# Nanobody mutations against ribosome-binding factor A

Target, ribosome-binding factor A from a Chloroflexota bacterium: MAHRKERADSFIQQELTIILRDKVRDPRVAALTITEVSLTQDRRLARVYVASFADQDTIKEGLAALESAKGVLRRELARVLHWPWTPELIFRLDRSWQQGERIDQLLDEVRREREAQEETVDRDSAADSDGNPAP

Starting nanobody (VHH): QVQLQESGGGLVQAGGSLRLSCAASGRTSSILEVGWFRQAPGKEREFVAAINLLLDATNYADSVKGRFTISRDNAKNTVYLQMNSLKPEDTAVYYCAALAFGPGRRPFVYWGQGTQVTVSS

A model of the two together, with the target as the first chain:
């Protein structure tokens, strides 16, 4: 069961990335990177997680552009899935990487500064979901 | 899993140019996006530029558009930041960051140690 879901999630992630590159070609969308796709068990809904290094305004523009391209994405996805229906797409921003980044380390708590840590970390490159630590 | 090493920082006069390098090692095929950030004394770290390696697309902060160019050399696993028309306001520590898949395909961000850029007037 999990293997089939993982394959479908990965396939949709790959195909959406290709569609964004080849069919949408919108620079606002290109600021976003698809990091995960999660289908519901009935495959009627796909949650598409995106991440970006860009600032908040650029991210907002990218998400709006993604939402506007939803019809094109679903149409092109239907061409490659060959399923009885194409899942609805919900786009979500994945901010988990920013927790470790610590812009706010920071709490910017000047009084708690650790110079080496501020210079080298951000950190939260901790263990992955499978329990293996990040290098 | 991914290690990043910045180089190319230094002291330069206003109006001058520098090229920063970010050399990646380890599981470099897992890298999705590389970005440059900078932090000036007393300020928060801010985004400078990024390249999406899958879409081959670039994005820049407004403050550097037209002056900075991010590029890559896949054979050397290196991303560059060409900084032209430098201003004193560009003085900061510049950090390279990589968004990459770790084990279990969970995305993580890996950071370099930073390189100092100082622009004198």
């Amino acid at each position: 069961m999990a293997h089939r879901k993982e394959r479908a999630d990965s396939f949709i992630q790959q195909e959406l990335t290709i569609i964004l590159r080849d069919k949408v070609r919108d620079p606002r969308v290109a600021a976003l990177t698809i990091t995960e796709v999660s289908l519901t068990q009935d495959r009627r809904l796909a949650r598409v997680y995106v991440a970006s290094f860009a600032d908040q305004d650029t991210i907002k523009e990218g998400l709006a552009a993604l939402e506007s391209a939803k019809g094109v994405l679903r149409r092109e996805l239907a061409r490659v899935l060959h399923w009885p229906w194409t899942p609805e797409l919900i786009f979500r921003l994945d901010r988990s990487w920013q927790q470790g980044e610590r812009i706010d380390q920071l709490l910017d708590e000047v009084r708690r500064e650790r110079e080496a840590q501020e210079e080298t970390v951000d950190r939260d490159s901790a263990a992955d979901s499978d329990g293996n630590p990040a290098p | 899993q991914v290690q990043l090493q910045e180089s190319g920082g230094g002291l330069v006069q206003a109006g001058g140019s520098l090229r920063l390098s970010c050399a990646a090692s380890g599981r470099t095929s897992s890298i999705l996006e590389v970005g440059w950030f900078r932090q000036a004394p007393g300020k928060e770290r801010e985004f400078v530029a990024a390249i999406n390696l899958l879409l081959d697309a670039t994005n820049y902060a407004d403050s550097v558009k037209g002056r900075f160019t991010i590029s890559r050399d896949n054979a050397k696993n290196t991303v560059y930041l060409q900084m032209n028309s430098l201003k004193p306001e560009d003085t900061a520590v510049y950090y390279c960051a990589a968004l990459a898949f770790g084990p279990g395909r969970r995305p993580f961000v890996y950071w370099g140690q930073g390189t100092q850029v100082t622009v004198s007037s």

The site centers on a target strand carrying T33 and T35 and a loop carrying F53, flanked by helical residues such as T17, R21, A30 and W97. The starting binder surrounds target F53 with E33, F37, F47, A50, A97, L99 and V109, while its CDR2 leucines at 54 and 55 lie against the helices. Numbering is sequential along each chain, with no antibody scheme applied.

Every structure and binding effect here comes from computation, not experiment. Each mutant is built on the current lead, initially the starting nanobody, and compared with it.

## G to F at position 104

Changing G to F at position 104 is predicted to leave binding about the same, so it is not kept. Neither residue at this CDR3 position holds a steady target contact, so the ring apparently finds nothing to bury. The pose shifts, and binder L55 loses target A30.

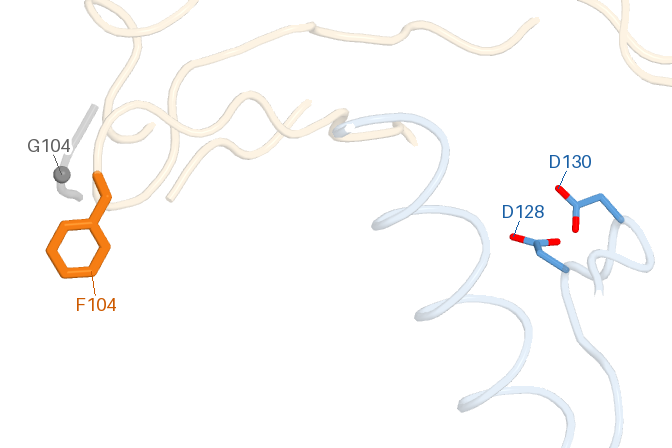
G to F at position 104 with target D128 and D130; close-ups show the old side chain in gray, the new one in orange and target residues in blue. These views use one predicted model apiece and draw its polar contacts as dashes; only those that persist from model to model count as bonds in the text.

## E to H at position 33, P to S at position 103

With E to H at position 33 and P to S at position 103, the modelled interface deteriorates sharply, and both are dropped. In CDR1, histidine keeps the glutamate's hydrogen bond to target T33 and its packing on target F53. CDR3 position 103 has no steady contact either way. The pose shifts, but these contacts do not explain the loss or single out either mutation.

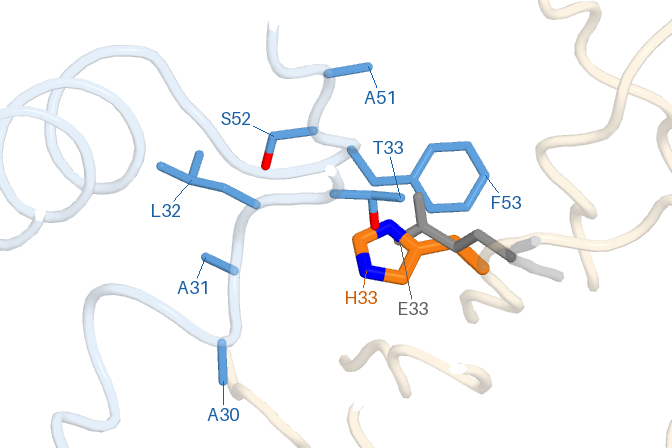
E to H at position 33, with target A30 to T33 and A51 to F53.

## E to F at position 33

On its own, E to F at position 33 is computed to be roughly neutral, leaving the lead unchanged. The ring cannot hydrogen-bond to target T33, but packs on target A31, L32, T33 and F53. In a shifted pose, binder N52 also loses its bond to target T33, while framework R45 gains a salt bridge to target E101. The gains plausibly offset the lost hydrogen bonds.

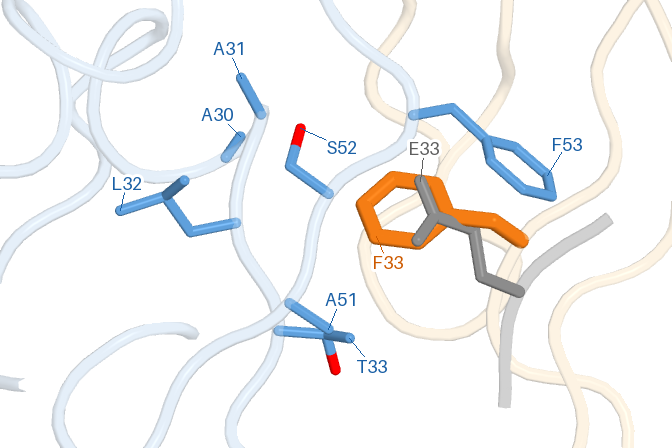
E to F at position 33, shown with target A30 to T33 and A51 to F53.

## G to L at position 35, L to Y at position 99

Combining G to L at position 35 with L to Y at position 99 is predicted to be very harmful, and neither is kept. In the lead, CDR1 G35 grazes target F53, and CDR3 L99 packs on target T33 and F53. The mutant cannot be placed on the target with confidence. Enlarging both residues may crowd the space that receives the target's ring.

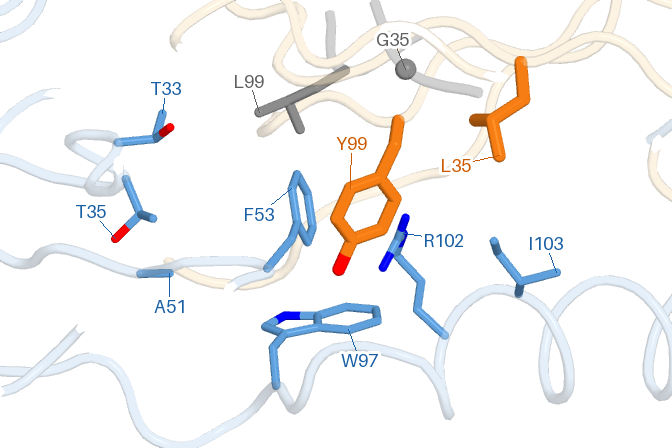
L to Y at position 99 and G to L at position 35, with target residues including T33, F53 and W97.

## L to G at position 54, F to V at position 108

The mutant with L to G at position 54 and F to V at position 108 is predicted to bind better and becomes the current lead. Binder L54 packs on target T17, whereas glycine only skims T17 and R21. CDR3 position 108 has no steady contact before or after.

As the pose shifts, binder L55 trades target A30 for V29, and binder N59 picks up target A31. CDR2 may be settling more comfortably against the helices, though either mutation could be responsible.

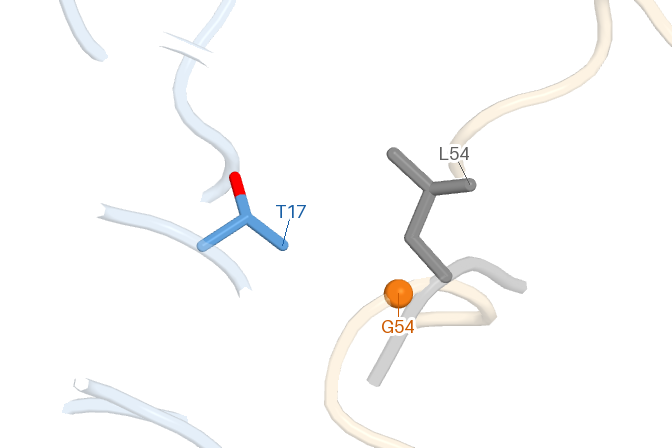
L to G at position 54, with target T17.

## L to Y at position 99

By itself, L to Y at position 99 is computed to be strongly unfavorable and is discarded. Tyrosine still packs on target F53 and reaches A51 and W97, but gives up leucine's contact with target T33. Binder P107 gains target D94. The new contacts evidently do not compensate, perhaps because a long, rigid ring with a polar tip fits here less well than a compact aliphatic group. This mutation could be enough to account for the earlier result with L35.

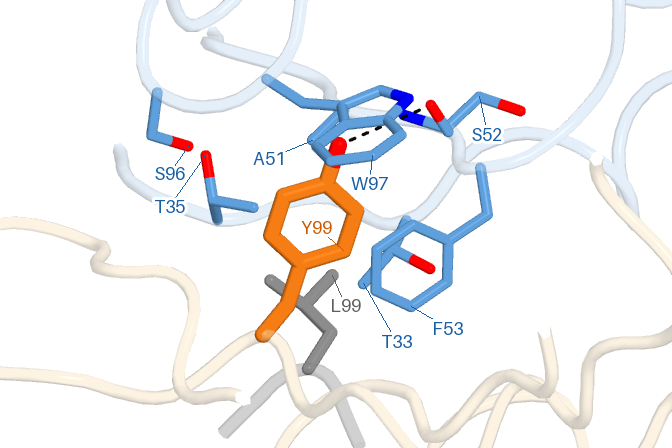
L to Y at position 99, with target residues including T33, A51, F53 and W97.

## L to F at position 53, F to Y at position 101

Together, L to F at position 53 and F to Y at position 101 are predicted to strengthen binding, and both join the lead. Binder position 53, in CDR2, has no steady contact with either side chain. In CDR3, F101 packs on target T35, while Y101 hydrogen-bonds to target Q13 and the T35 backbone. A hydroxyl suits this polar patch, but the paired test cannot show that it causes the gain.

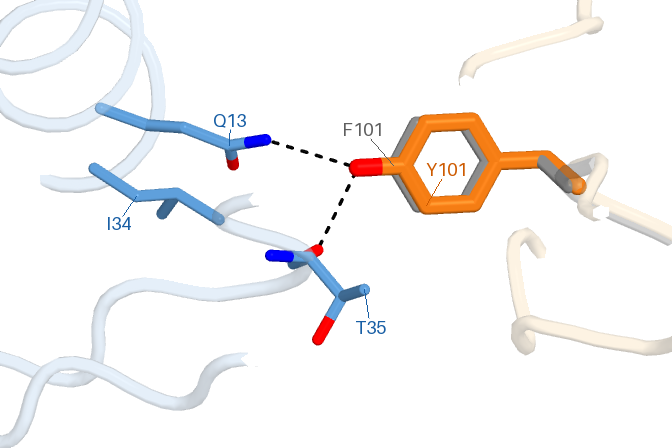
F to Y at position 101, with target Q13, I34 and T35 and the old binder laid onto the new pose.

## G to R at position 35, P to R at position 103

Introducing G to R at position 35 and P to R at position 103 is predicted to weaken binding greatly, so the lead stands. The binder adopts a different pose. Where glycine only brushes target F53, R35 packs on it and hydrogen-bonds to target T33 and the A30 backbone, but also brings its positive charge near target R21. Position 103 still has no steady contact. Bulk and repulsion at 35 are plausible causes, although the lost proline may matter too.

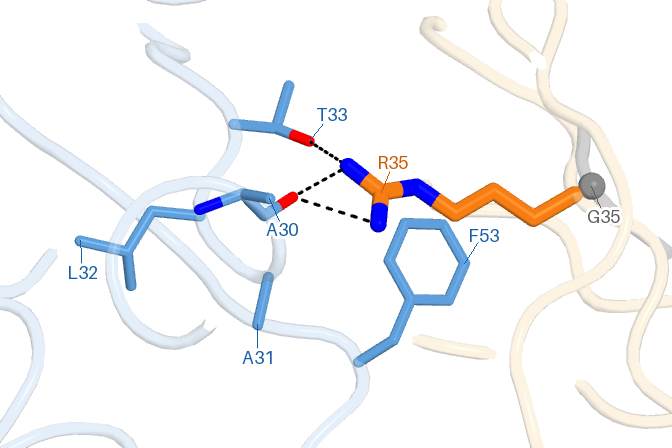
G to R at position 35, with target A30 to T33 and F53 and the old binder laid onto the new pose.

## E to T at position 33

The modelled interface improves with E to T at position 33, which is carried forward. Threonine keeps the hydrogen bond to target T33 and the packing on target F53 with a shorter, uncharged side chain. Binder L32 gains target T35, R45 forms a salt bridge with target E101, and N59 bonds to the target A30 backbone, while N52 loses its bond to target T33. A compact hydroxyl and methyl pair may let the surrounding surfaces seat more closely.

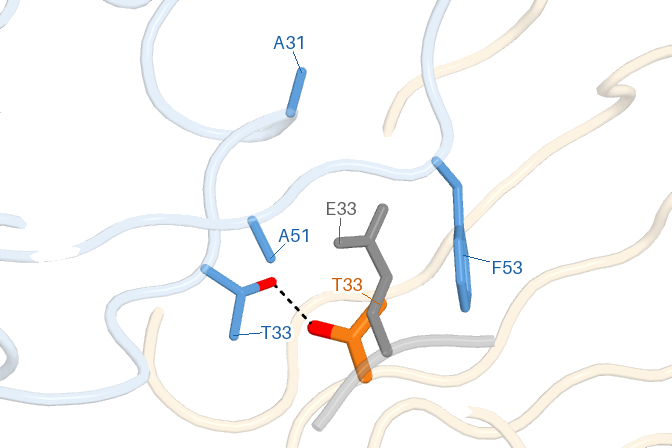
E to T at position 33, with target A31, T33, A51 and F53.

## G to R at position 54

Swapping G to R at position 54 is predicted to make little difference and is not adopted. Like glycine, arginine only grazes target T17 and R21, so this position seems to tolerate a long side chain without using it. Binder L32 loses target T35, L55 loses target T17, and N59 loses its bond to the target A30 backbone, all at no clear computed cost.

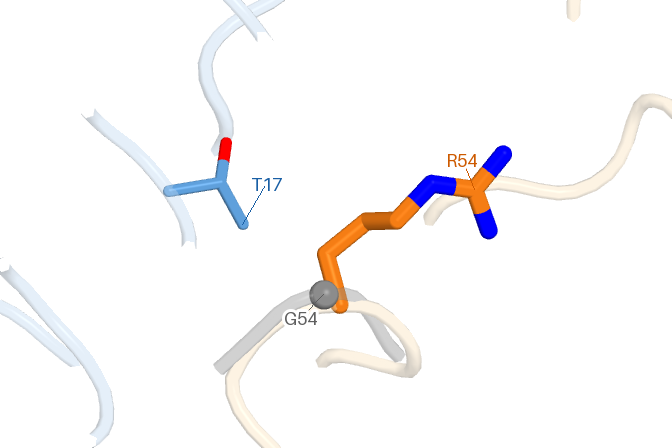
G to R at position 54, with target T17.

## N to F at position 52, A to V at position 98

The pairing of N to F at position 52 and A to V at position 98 is computed to be highly unfavorable and is dropped. In the lead, N52 in CDR2 hydrogen-bonds to the backbone of target A30 and L32, while A98 in CDR3 lies at the fringe of target F53. No reliable pose emerges for the mutant. Phenylalanine cannot replace the amide's hydrogen bonds, which is a likely problem, though valine's added bulk may contribute.

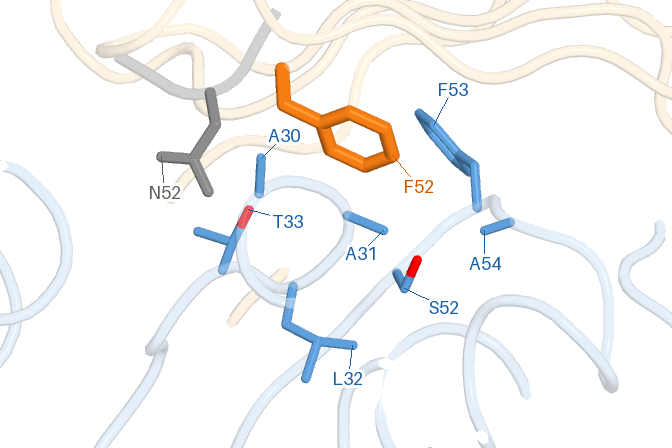
N to F at position 52, with target A30 to T33 and S52 to A54.

## T to S at position 33, G to S at position 35

With T to S at position 33 and G to S at position 35, the nanobody is predicted to bind worse, and the lead is retained. S33 loses threonine's hydrogen bond and packing, keeping only faint contact with target T33 and F53, while S35 now packs on that F53. The contacts that binder L32, R45 and N59 gained with threonine also disappear. The missing methyl may loosen position 33, or serine at 35 may nudge the target away.

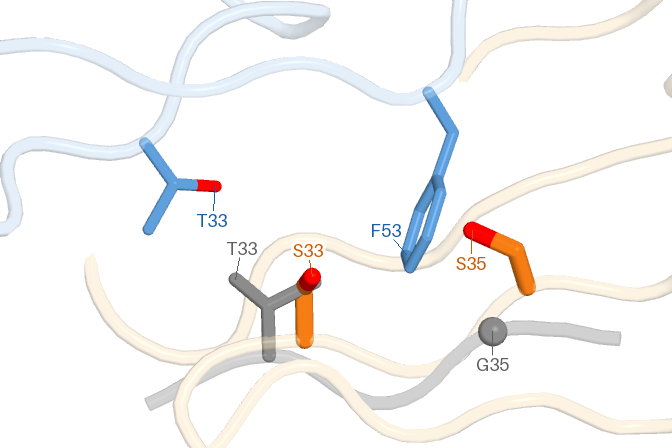
T to S at position 33 and G to S at position 35, with target T33 and F53.

## D to W at position 56

Changing D to W at position 56 is predicted to be harmless but no improvement, so aspartate stays. It has no steady contact from this CDR2 position, whereas tryptophan packs on target R21, as aromatic rings often do with arginine. Binder N52 loses its bond to the target A30 backbone, possibly cancelling the benefit.

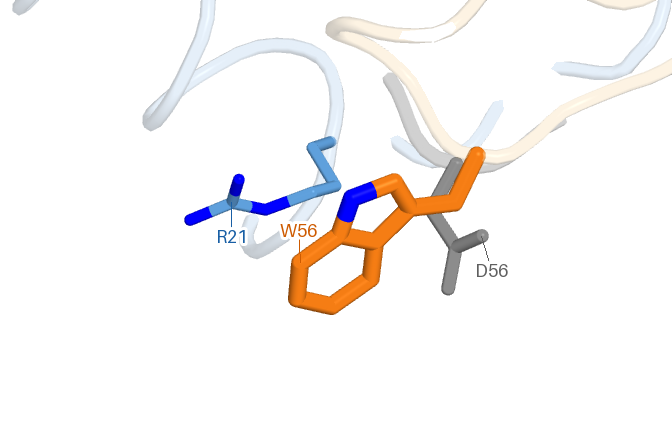
D to W at position 56, with target R21.

## Y to V at position 101, R to K at position 105

The modelled interface holds about level with Y to V at position 101 and R to K at position 105, and neither is adopted. Valine loses tyrosine's hydrogen bonds and its packing on target T35. Also in CDR3, R105 skims target S10, Q13 and T35, while lysine packs on target E6. Binder L99 gains target A51. Either these gains compensate or the tyrosine matters less than its contacts suggest.

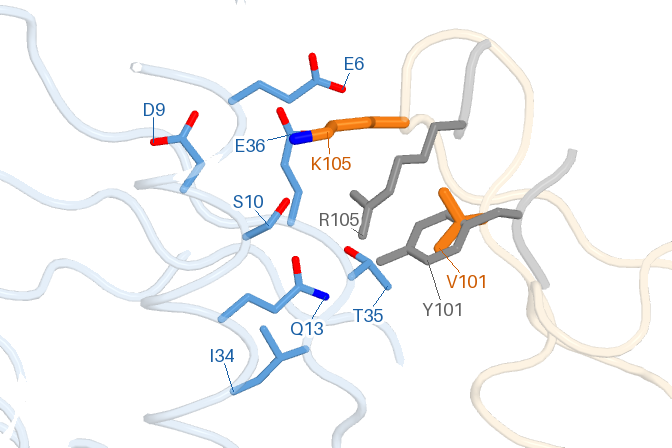
R to K at position 105 and Y to V at position 101, with target residues including E6, S10, Q13 and T35.

## Y to S at position 101

Alone, Y to S at position 101 is computed to be about neutral, and the lead stays. Serine keeps the backbone hydrogen bond and packing at target T35 but does not bond to Q13. Binder L99 and P107 gain target A51 and D94 respectively, while N52 loses its bond to the target A30 backbone. Neither the ring nor the Q13 bond appears essential.

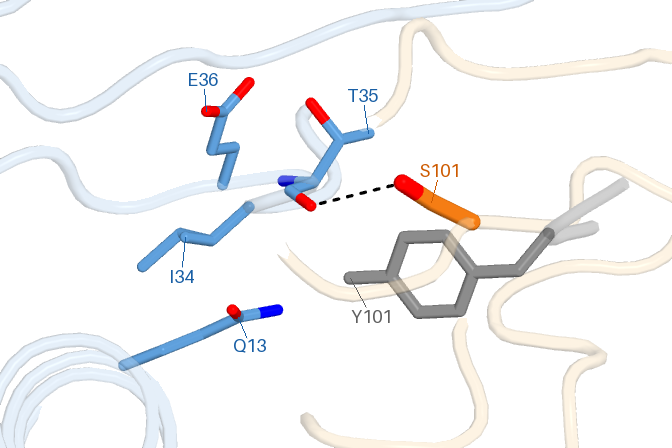
Y to S at position 101, with target Q13, I34, T35 and E36.

## L to M at position 55, Y to A at position 101

Making L to M at position 55 and Y to A at position 101 is predicted to leave binding much as it is, so neither is kept. Methionine, also hydrophobic, retains leucine's packing on target L20 and V29, exchanging T17 and R21 for A30. Alanine loses tyrosine's hydrogen bonds and hardly reaches target T35. In a shifted pose, binder L99 gains target A51 and P103 gains target E6, while N59 loses its bond to the target A30 backbone. Position 101 again looks forgiving.

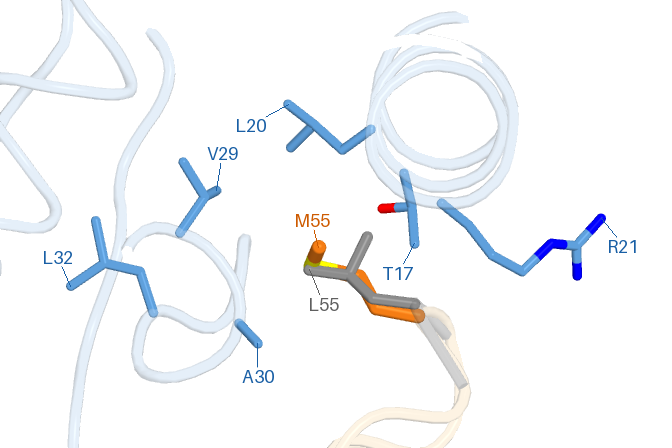
L to M at position 55, with target T17, L20, R21, V29, A30 and L32.

## The final design

The best design overall is: QVQLQESGGGLVQAGGSLRLSCAASGRTSSILTVGWFRQAPGKEREFVAAINFGLDATNYADSVKGRFTISRDNAKNTVYLQMNSLKPEDTAVYYCAALAYGPGRRPVVYWGQGTQVTVSS

It carries E to T at position 33, L to F at position 53, L to G at position 54, F to Y at position 101 and F to V at position 108. It is predicted to bind far better than the start, with a confidently modelled interface.

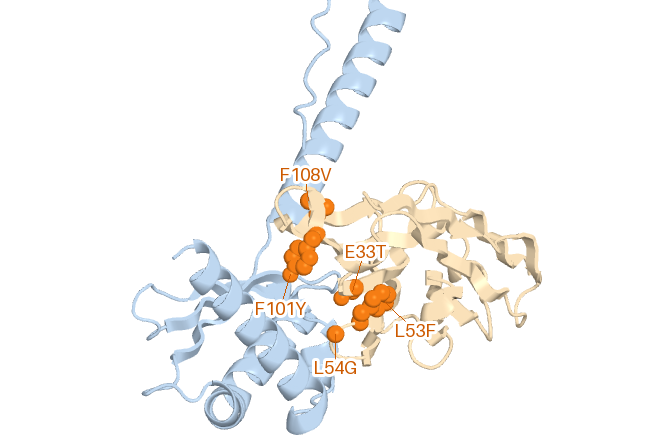
The final complex, with the target in pale blue, the binder in pale orange and side chains that differ from the start as orange spheres.

## What this target wants from a binder

The predictions favor a snug, largely hydrophobic pocket for target F53, formed by binder T33, F37, F47, A97, L99 and V109. Leucine suits position 99 much better than tyrosine. Threonine is the best residue tried at 33, combining packing with a hydrogen bond to target T33. Glycine is the safest choice at 35, though every replacement came with a second mutation, and the same caveat applies to keeping P103.

In CDR2, the models favor polar N52 and N59 against the target backbone around A30 to L32, and a hydrophobic residue at 55 against target L20 and V29. Framework R45 and W111 meet target E101 with a salt bridge and a hydrogen bond, though neither was varied.

Positions 54, 56, 101 and 104 appear tolerant, and added bulk at 54, 56 or 104 brings no predicted gain. The changes the predictions most discourage are those that crowd the pocket for target F53 or, less certainly, remove the amide at binder position 52.